Interviewer: A phenylalanine sits on a helix at one side of this site, with a loop and a stretch of strand nearby. The target is a glutaredoxin from Candidatus Marinimicrobia, and the binder is a nanobody, numbered sequentially along its chain.

Target: MKEGLKREQNTKIDVKLFVTNLCPQCVIAIDRIDRIARNNKQIDVEIVNVSNGSAGAQQFEKLTDTPYFLIQEKYVVPGTSSENYILNALKTAGAIV

Starting nanobody: QVQLQESGGGLVQAGGSLRLSCAASGITISEVTMAWYRQTPGKQRERIAIILPDGTINYVDSVKGRFTISRDDAKNTMYLQMNSLIPEDTAVYYCNLFYRVDDIGILFWGRGTQVTVSS

Predicted structure:
């Protein structure tokens, strides 16, 4: 009974993938995280295109060169990382949360 | 352990000024990227000012000319001078640090300080 409450509070892993227009490496990163997310339902993925919008706000939020993942608002991992590396980073972030 | 502690928030009349401070420990802030974020309820945090290790500074358009980011390396403290405040500046303000080794980055967050601008 106690695990139900903890699991409900700690089951979600937030992932943002920051991309730009005209970016072949971004396409690869999207495919990789999409595959990982299909196999790991606790992962909540948002694609953030820093080229979109009126906003200096969205472009200004870029932390580093795209593509990159921001995991749990804490870990920043290159979008060019291998699928296995991304998976391990996600496991580490979930254990910390 | 890296820690960030904001101070200087509070209630201020429109047109007034506040100075926020972010005291850092466990890391030398001149060697990393520091930023101020703000957040209103129901919205995502917004980065509004950034200072890079080389001293490069940038602002989001909505605060340019009114807010000034700075850092005092001797005190290991970052500041946000906020002038000509308007009610739309009401938010929780967060200190942020981006630490990067090779290709891997880690964000550190302060706990936030409330700024309330009354009309």
């Amino acid at each position: 009974m106690k695990e139900g409450l903890k699991r409900e509070q700690n089951t979600k892993i937030d992932v943002k993938l920051f991309v730009t227009n005209l970016c072949p490496q971004c396409v690869i990163a999207i495919d990789r995280i999409d595959r990982i997310a299909r196999n790991n339902k606790q992962i909540d993925v948002e694609i953030v295109n820093v080229s979109n919008g009126s906003a200096g706000a969205q472009q200004f939020e870029k932390l580093t060169d795209t593509p990159y993942f921001l995991i749990q608002e804490k870990y920043v991992v290159p979008g060019t990382s291998s699928e296995n590396y991304i998976l391990n980073a996600l496991k580490t972030a979930g254990a910390i949360v | 352990q890296v820690q960030l502690q904001e101070s200087g928030g509070g209630l201020v009349q429109a047109g007034g000024s506040l100075r926020l401070s972010c005291a850092a420990s466990g890391i030398t802030i001149s060697e990393v990227t520091m930023a101020w974020y703000r957040q209103t309820p129901g919205k995502q945090r917004e980065r509004i000012a950034i200072i890079l290790p080389d001293g490069t500074i940038n602002y989001v358009d909505s605060v340019k000319g009114r807010f000034t980011i700075s850092r005092d390396d001797a005190k290991n403290t970052m500041y946000l001078q906020m002038n000509s405040l308007i009610p739309e500046d009401t938010a929780v303000y967060y200190c942020n640090l981006f630490y990067r080794v090779d290709d891997i980055g880690i964000l550190f967050w302060g706990r936030g300080t409330q700024v309330t601008v009354s009309s």

How do they meet?

Designer: Every structure here is computed, and every change in binding is a model's prediction, not a measurement. That phenylalanine is the target's Phe60, touched by the nanobody's framework and CDR2. CDR3 runs along the target's strand, pairing backbones with Lys74 and Val76. The binder's Arg45 and Trp109 hold the target's Glu73.

Interviewer: The first trial changes the binder's phenylalanine 98 to leucine, in CDR3. What happens?

Designer: Predicted binding is much weaker. Both side chains pack on the target's Val76, and the binder's Arg47 gains contact with Leu63. The smaller leucine may fill the space less well, but the contacts alone don't explain the drop.

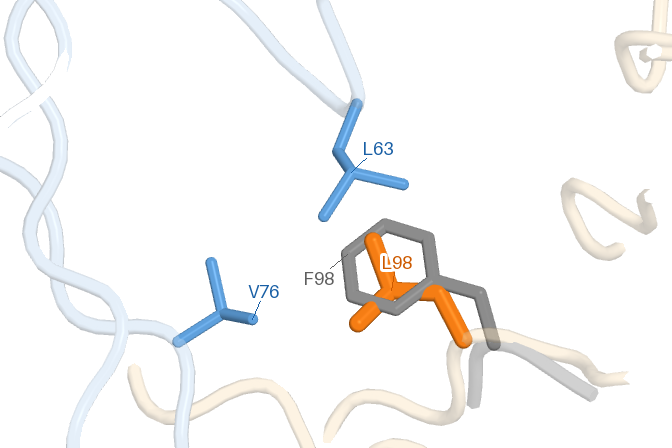
Phenylalanine 98 to leucine near Leu63 and Val76, with the old side chain gray, the new one orange and target residues blue. Each close-up shows one of several predicted models, with close polar atoms joined by dashes; the text follows the consensus of the predictions, so the two can differ.

Interviewer: And leucine 107 to phenylalanine, further along CDR3?

Designer: That also makes predicted binding much weaker. Leu107 packs on the target's Leu63 and Lys74 and pairs with the Lys74 backbone. With phenylalanine there is no reliable docking, so perhaps a rigid ring fits poorly here.

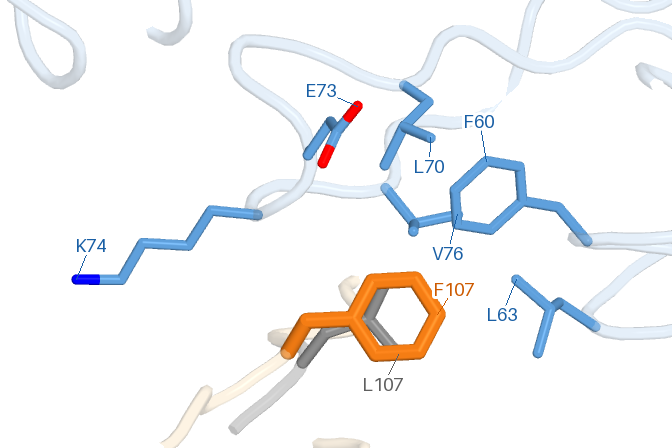
Leucine 107 to phenylalanine, with the target's Phe60, Leu63, Lys74 and Val76.

Interviewer: What about phenylalanine 98 to leucine together with leucine 107 to isoleucine?

Designer: The pair is predicted to bind far more weakly. Leu98 still touches the target's Val76, while Ile107 keeps the backbone pairing and trades Leu63 for Val76. The framework loses its bonds to Glu73. Since Leu98 is costly alone, this says little about isoleucine.

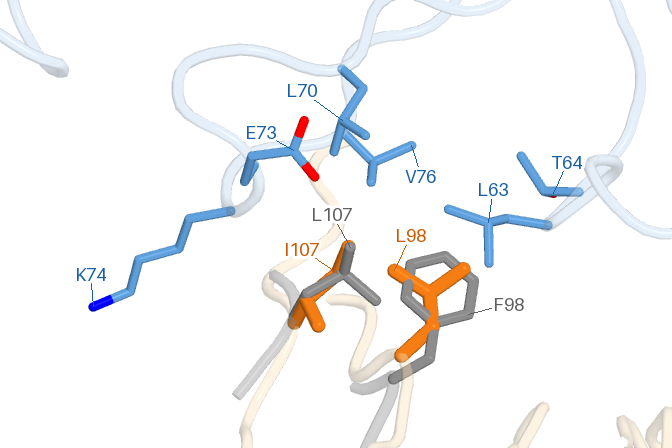
Leucine 107 to isoleucine and phenylalanine 98 to leucine, near the target's Leu63, Glu73, Lys74 and Val76.

Interviewer: Suppose CDR3 takes isoleucine 104 to leucine and leucine 107 to histidine.

Designer: Predicted binding falls sharply. Ile104 rests on the target's Tyr85 in the incumbent, our best design so far, but this variant has no dependable pose. A polar ring may suit the greasy spot at 107 poorly, though either replacement could be responsible.

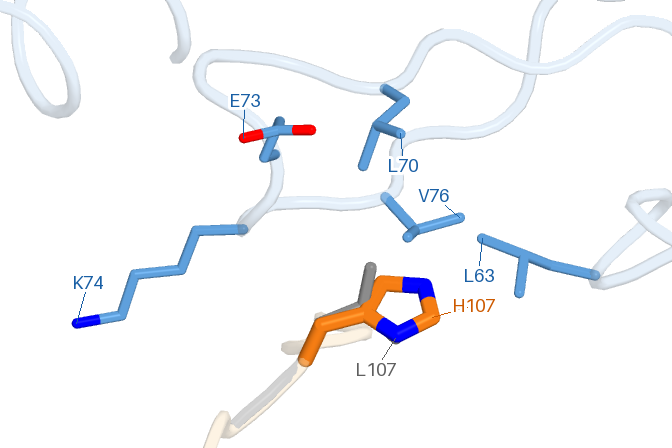
Leucine 107 to histidine, laid onto the earlier design's pose beside the target's Leu63, Lys74 and Val76.

Interviewer: In CDR2, what does asparagine 58 to arginine do?

Designer: Predicted binding is essentially unchanged. Both residues lie against the target's Phe60, and the new charge finds no partner. The starting design remains the incumbent.

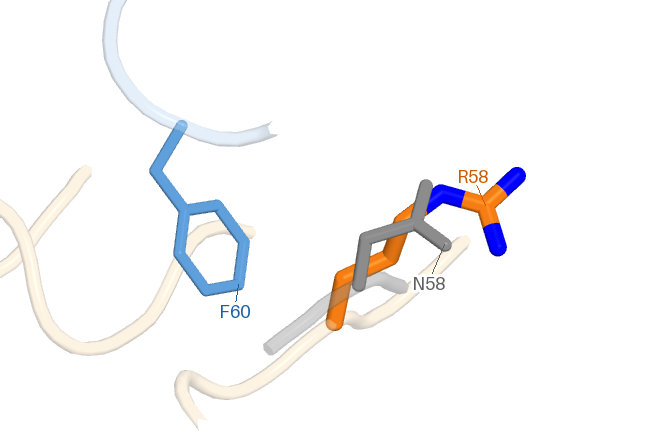
Asparagine 58 to arginine, beside the target's Phe60.

Interviewer: How about tyrosine 59 to tryptophan in CDR2, with aspartate 103 to isoleucine in CDR3?

Designer: The model predicts weaker binding. Either ring at 59 only grazes the target's Phe60. Ile103 keeps aspartate's contact with Pro78 and adds Tyr85, so the loss isn't evident from the contacts.

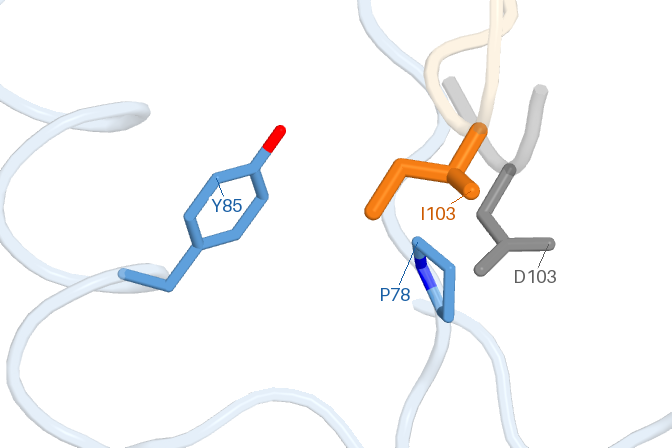
Aspartate 103 to isoleucine, with the target's Pro78 and Tyr85.

Interviewer: The next trial combines isoleucine 104 to methionine, glycine 105 to isoleucine and leucine 107 to isoleucine.

Designer: Predicted binding is stronger, and this becomes the incumbent. The pose shifts. Met104 packs on the target's Tyr75 and Val77, and its backbone hydrogen-bonds to Tyr85. Ile105 keeps glycine's backbone pairing with Val76 and adds a side chain against it. Ile107 stays paired with Lys74 and now touches Phe60 and Val76.

Elsewhere, the binder's Thr33 reaches Leu63, Phe98 reaches Phe60, and Tyr37 bonds to the Gln59 backbone, while Arg45 releases Glu73 and Arg47 releases Phe60. Isoleucine branches close to the backbone and favors strands, which may suit this pairing, but no single replacement can take the credit.

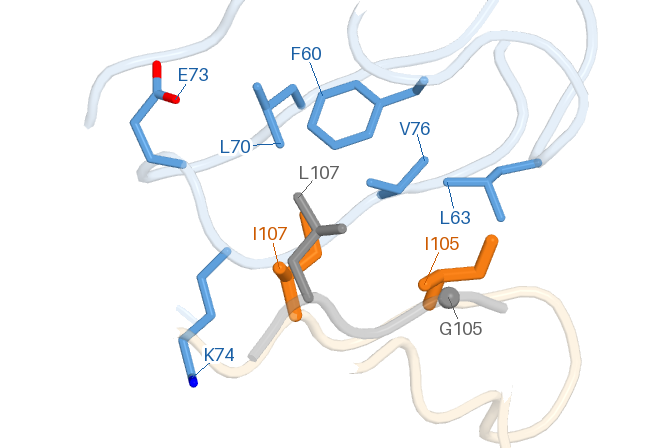
Leucine 107 to isoleucine and glycine 105 to isoleucine, with the target's Phe60, Leu63, Lys74 and Val76.

Interviewer: From there, what of threonine 33 to phenylalanine in CDR1, methionine 104 to isoleucine and isoleucine 107 to tryptophan?

Designer: Much weaker binding is predicted. All these positions touch the target in the incumbent, and the model cannot place the variant with confidence. Crowding by the new rings is plausible, but the effects can't be separated.

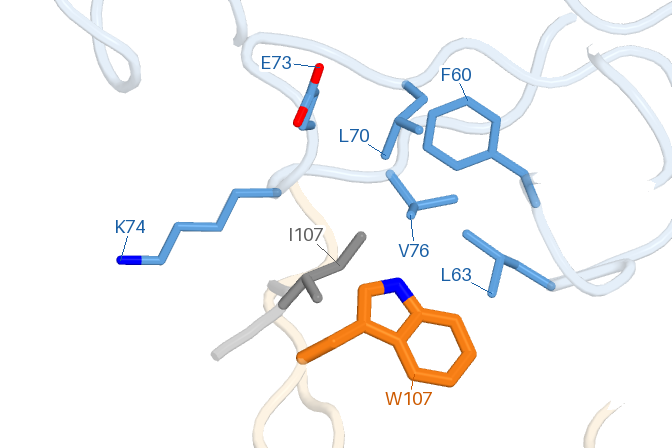
Isoleucine 107 to tryptophan, among the target's Phe60, Leu63, Lys74 and Val76.

Interviewer: And aspartate 102 to leucine, aspartate 103 to glutamine and isoleucine 107 to leucine, all in CDR3?

Designer: Predicted binding drops a long way. Position 102 loses its faint touch on the target's Tyr85. Gln103 keeps Pro78 but gives up the packing and hydrogen bond that Asp103 now makes with Tyr85. Leu107 loses Phe60, and the contacts gained by the binder's Thr33, Tyr37 and Phe98 disappear. Both ends of the interface seem to loosen.

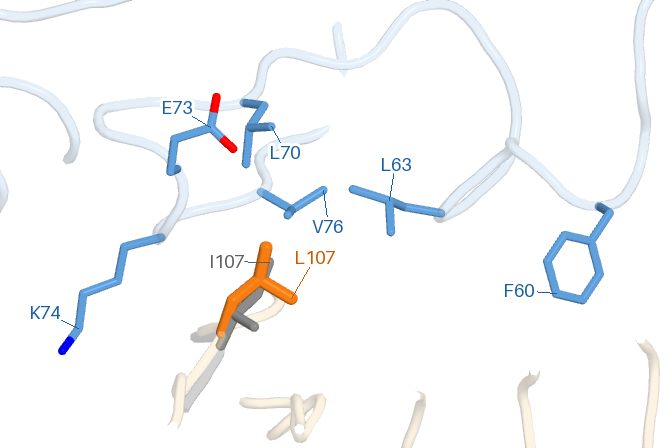
Isoleucine 107 to leucine, with the target's Phe60, Lys74 and Val76.

Interviewer: What does methionine 104 to phenylalanine do by itself?

Designer: It leaves predicted binding far weaker, with no trustworthy pose. Methionine's flexible chain lies against the target's Tyr75 and Val77, where a broad ring may be unable to settle.

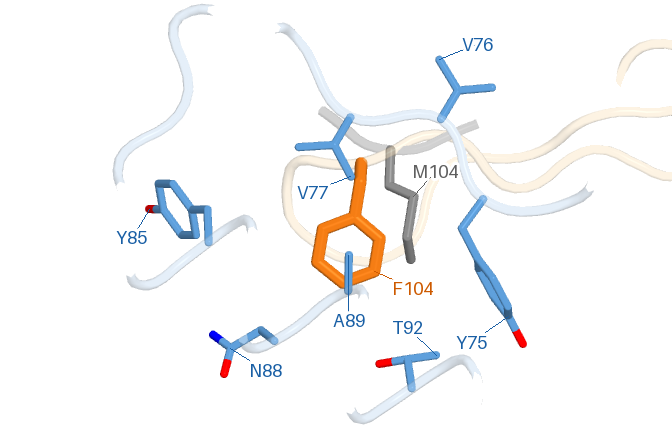
Methionine 104 to phenylalanine, near the target's Tyr75, Val77, Tyr85 and Ala89.

Interviewer: Back in CDR2, how does leucine 52 to tyrosine fare?

Designer: It strengthens predicted binding and joins the incumbent. Leucine makes no lasting contact, whereas tyrosine reaches the target's Lys62. An aromatic face suits lysine's long hydrocarbon stem, and that apparently outweighs losing the bond from the binder's Tyr37 to Gln59.

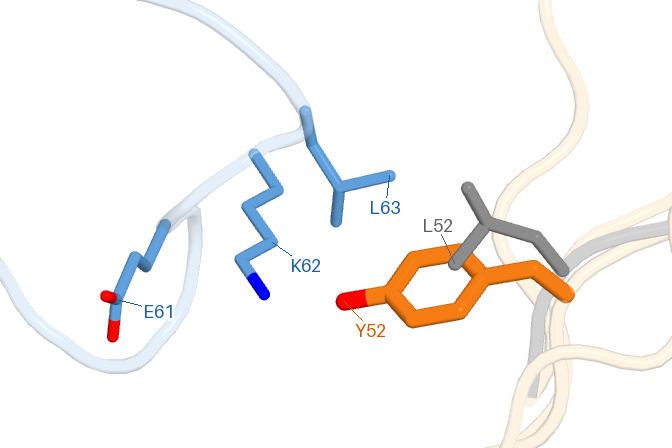
Leucine 52 to tyrosine, beside the target's Glu61, Lys62 and Leu63.

Interviewer: What about threonine 33 to serine?

Designer: Predicted binding is weaker. Serine lacks threonine's methyl group and no longer packs on the target's Leu63, which probably explains it. Contact with Lys74 also passes from the binder's Ile106 to Phe108.

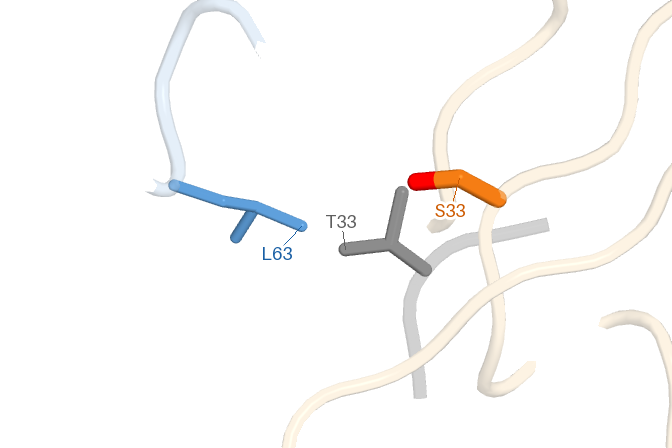
Threonine 33 to serine, next to the target's Leu63.

Interviewer: Consider arginine 100 to tryptophan, methionine 104 to phenylalanine and isoleucine 106 to asparagine, in CDR3.

Designer: Binding is predicted to be much weaker, and the docking is uncertain. In the incumbent, Arg100 bonds to the target's Leu63 backbone and Ile106 packs on Lys74 and Tyr75. Phe104 has already had this effect alone, so the other replacements can't be judged.

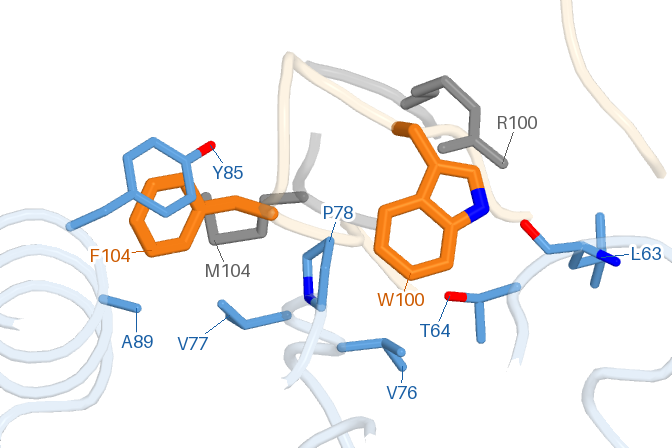
Arginine 100 to tryptophan and methionine 104 to phenylalanine, laid onto the earlier design's pose near the target's Leu63, Val77 and Tyr85.

Interviewer: And arginine 100 to glutamate alone?

Designer: Predicted binding weakens greatly. Arginine can donate a hydrogen bond to a backbone carbonyl, and charged glutamate cannot. It merely brushes the target's Leu63, and the return of the binder's Tyr37 bond to Gln59 doesn't seem to compensate.

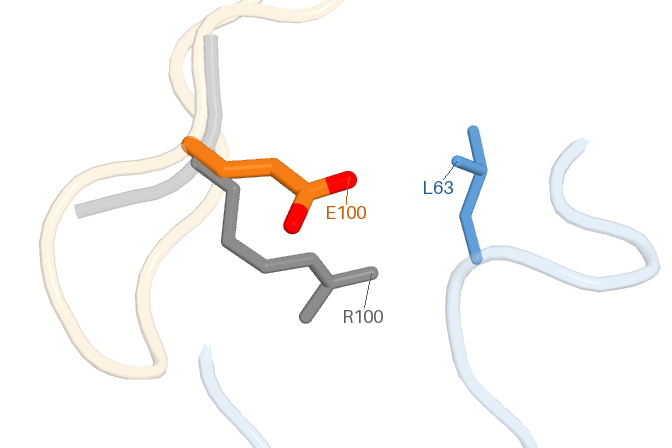
Arginine 100 to glutamate, beside the target's Leu63.

Interviewer: What comes of isoleucine 107 to valine?

Designer: Far weaker predicted binding. Valine still touches the target's Phe60 and Lys74 and keeps the backbone pairing, but a further hydrogen bond to Lys74 goes. The binder's Thr33 and Arg100 lose Leu63, and Phe98 loses Phe60, despite new contacts from Tyr37, Gln44 and Phe108. Removing one carbon may change how the whole nanobody sits.

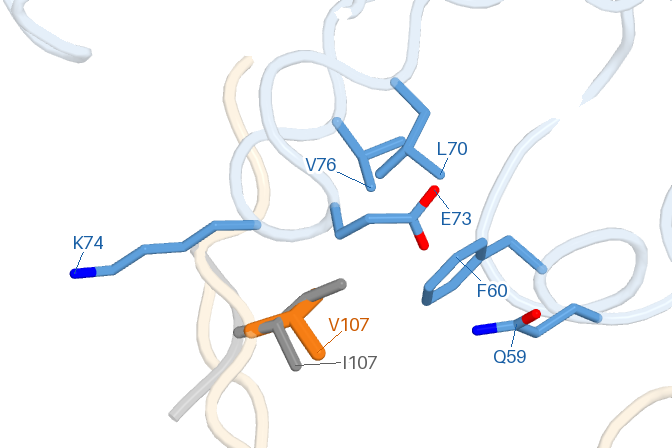
Isoleucine 107 to valine, with the target's Phe60, Leu70, Lys74 and Val76.

Interviewer: How about aspartate 103 to methionine with phenylalanine 108 to tryptophan, both in CDR3?

Designer: Together they weaken predicted binding. Met103 packs on the target's Pro78 and Tyr85 as aspartate does, and Trp108 leans on Lys74, which phenylalanine hardly reaches. The binder also gains contacts with Phe60, Glu61 and Ala89, but Thr33 loses Leu63, Ile106 loses Lys74, and Met104 loses its bond to Tyr85. Those losses may matter more.

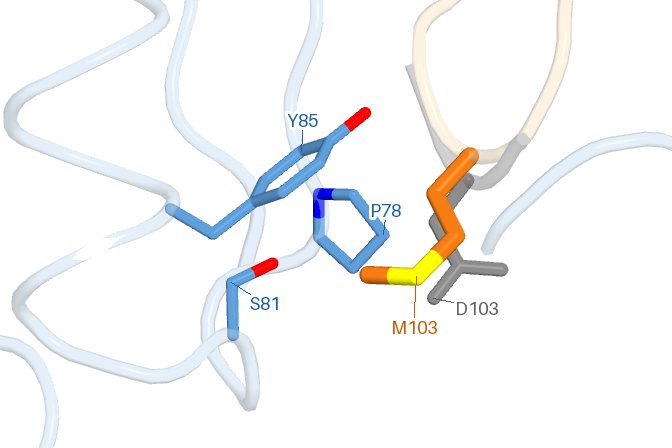
Aspartate 103 to methionine, with the target's Pro78, Ser81 and Tyr85.

Interviewer: What if asparagine 58 to arginine and phenylalanine 98 to leucine go into this incumbent together?

Designer: Predicted binding is stronger, and both are kept. Asn58 has no stable contact in this pose, while arginine forms a salt bridge with the target's Glu61. Leu98 packs on Phe60 and Leu63, as phenylalanine does. The binder's Met104 adds Ala89, and Ile105 adds Thr64.

In the starting design, Arg58 is neutral and Leu98 is very costly. The shifted pose gives both different neighbors, which probably explains the contrast, though their separate contributions here are unknown.

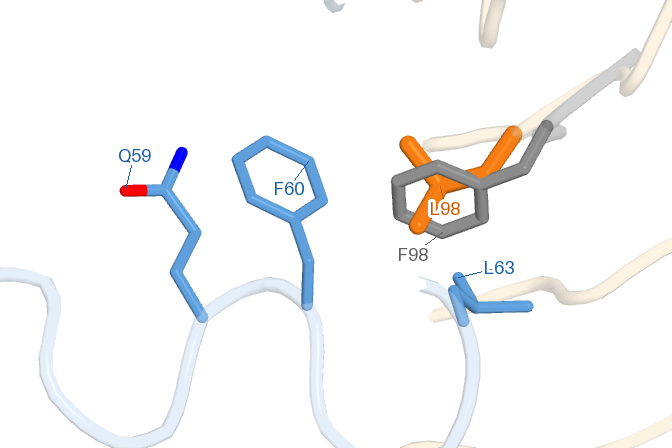
Phenylalanine 98 to leucine, with the target's Gln59, Phe60 and Leu63.

Interviewer: Which design comes out best overall?

Designer: That one, with predicted binding far stronger than at the start and a confidently modelled interface. It carries forward Tyr52, Arg58, Leu98, Met104, Ile105 and Ile107.

Final nanobody: QVQLQESGGGLVQAGGSLRLSCAASGITISEVTMAWYRQTPGKQRERIAIIYPDGTIRYVDSVKGRFTISRDDAKNTMYLQMNSLIPEDTAVYYCNLLYRVDDMIIIFWGRGTQVTVSS

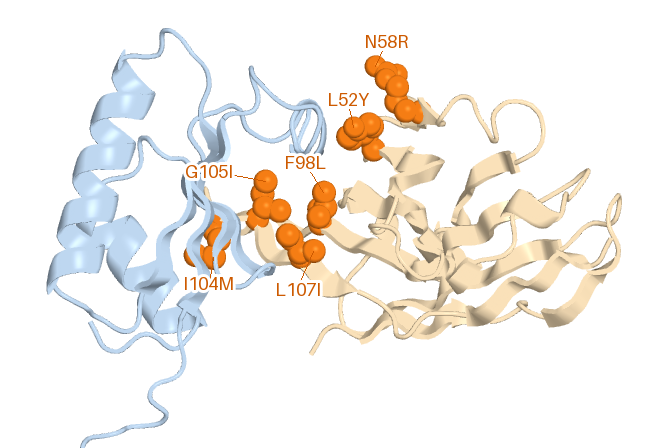
The final complex, with the target pale blue, the binder pale orange and side chains that differ from the start as orange spheres.

Interviewer: So what does this target want from a binder?

Designer: The predictions favor a CDR3 that pairs backbones with the target's Lys74 and Val76 and covers the surrounding surface with aliphatic side chains. That means isoleucines at binder positions 105 to 107, and flexible methionine at 104 against Tyr75, Val77 and Ala89. Asp103 rests on Pro78 and Tyr85, and no variant replacing it improves on it.

The target's Phe60 and Leu63 form a hydrophobic patch, served by the binder's Leu98, Ile107 and Thr33, while Arg100 supplies a donor for the Leu63 backbone. The charged loop takes complementary partners from CDR2: Arg58 for Glu61, and Tyr52 and Asp54 for Lys62.

The predictions disfavor rings at 104 or 107, shortening 33 or 107, and a negative charge at 100. They also favor judging each replacement in its current pose, since the same side chain can meet different neighbors once the binder shifts.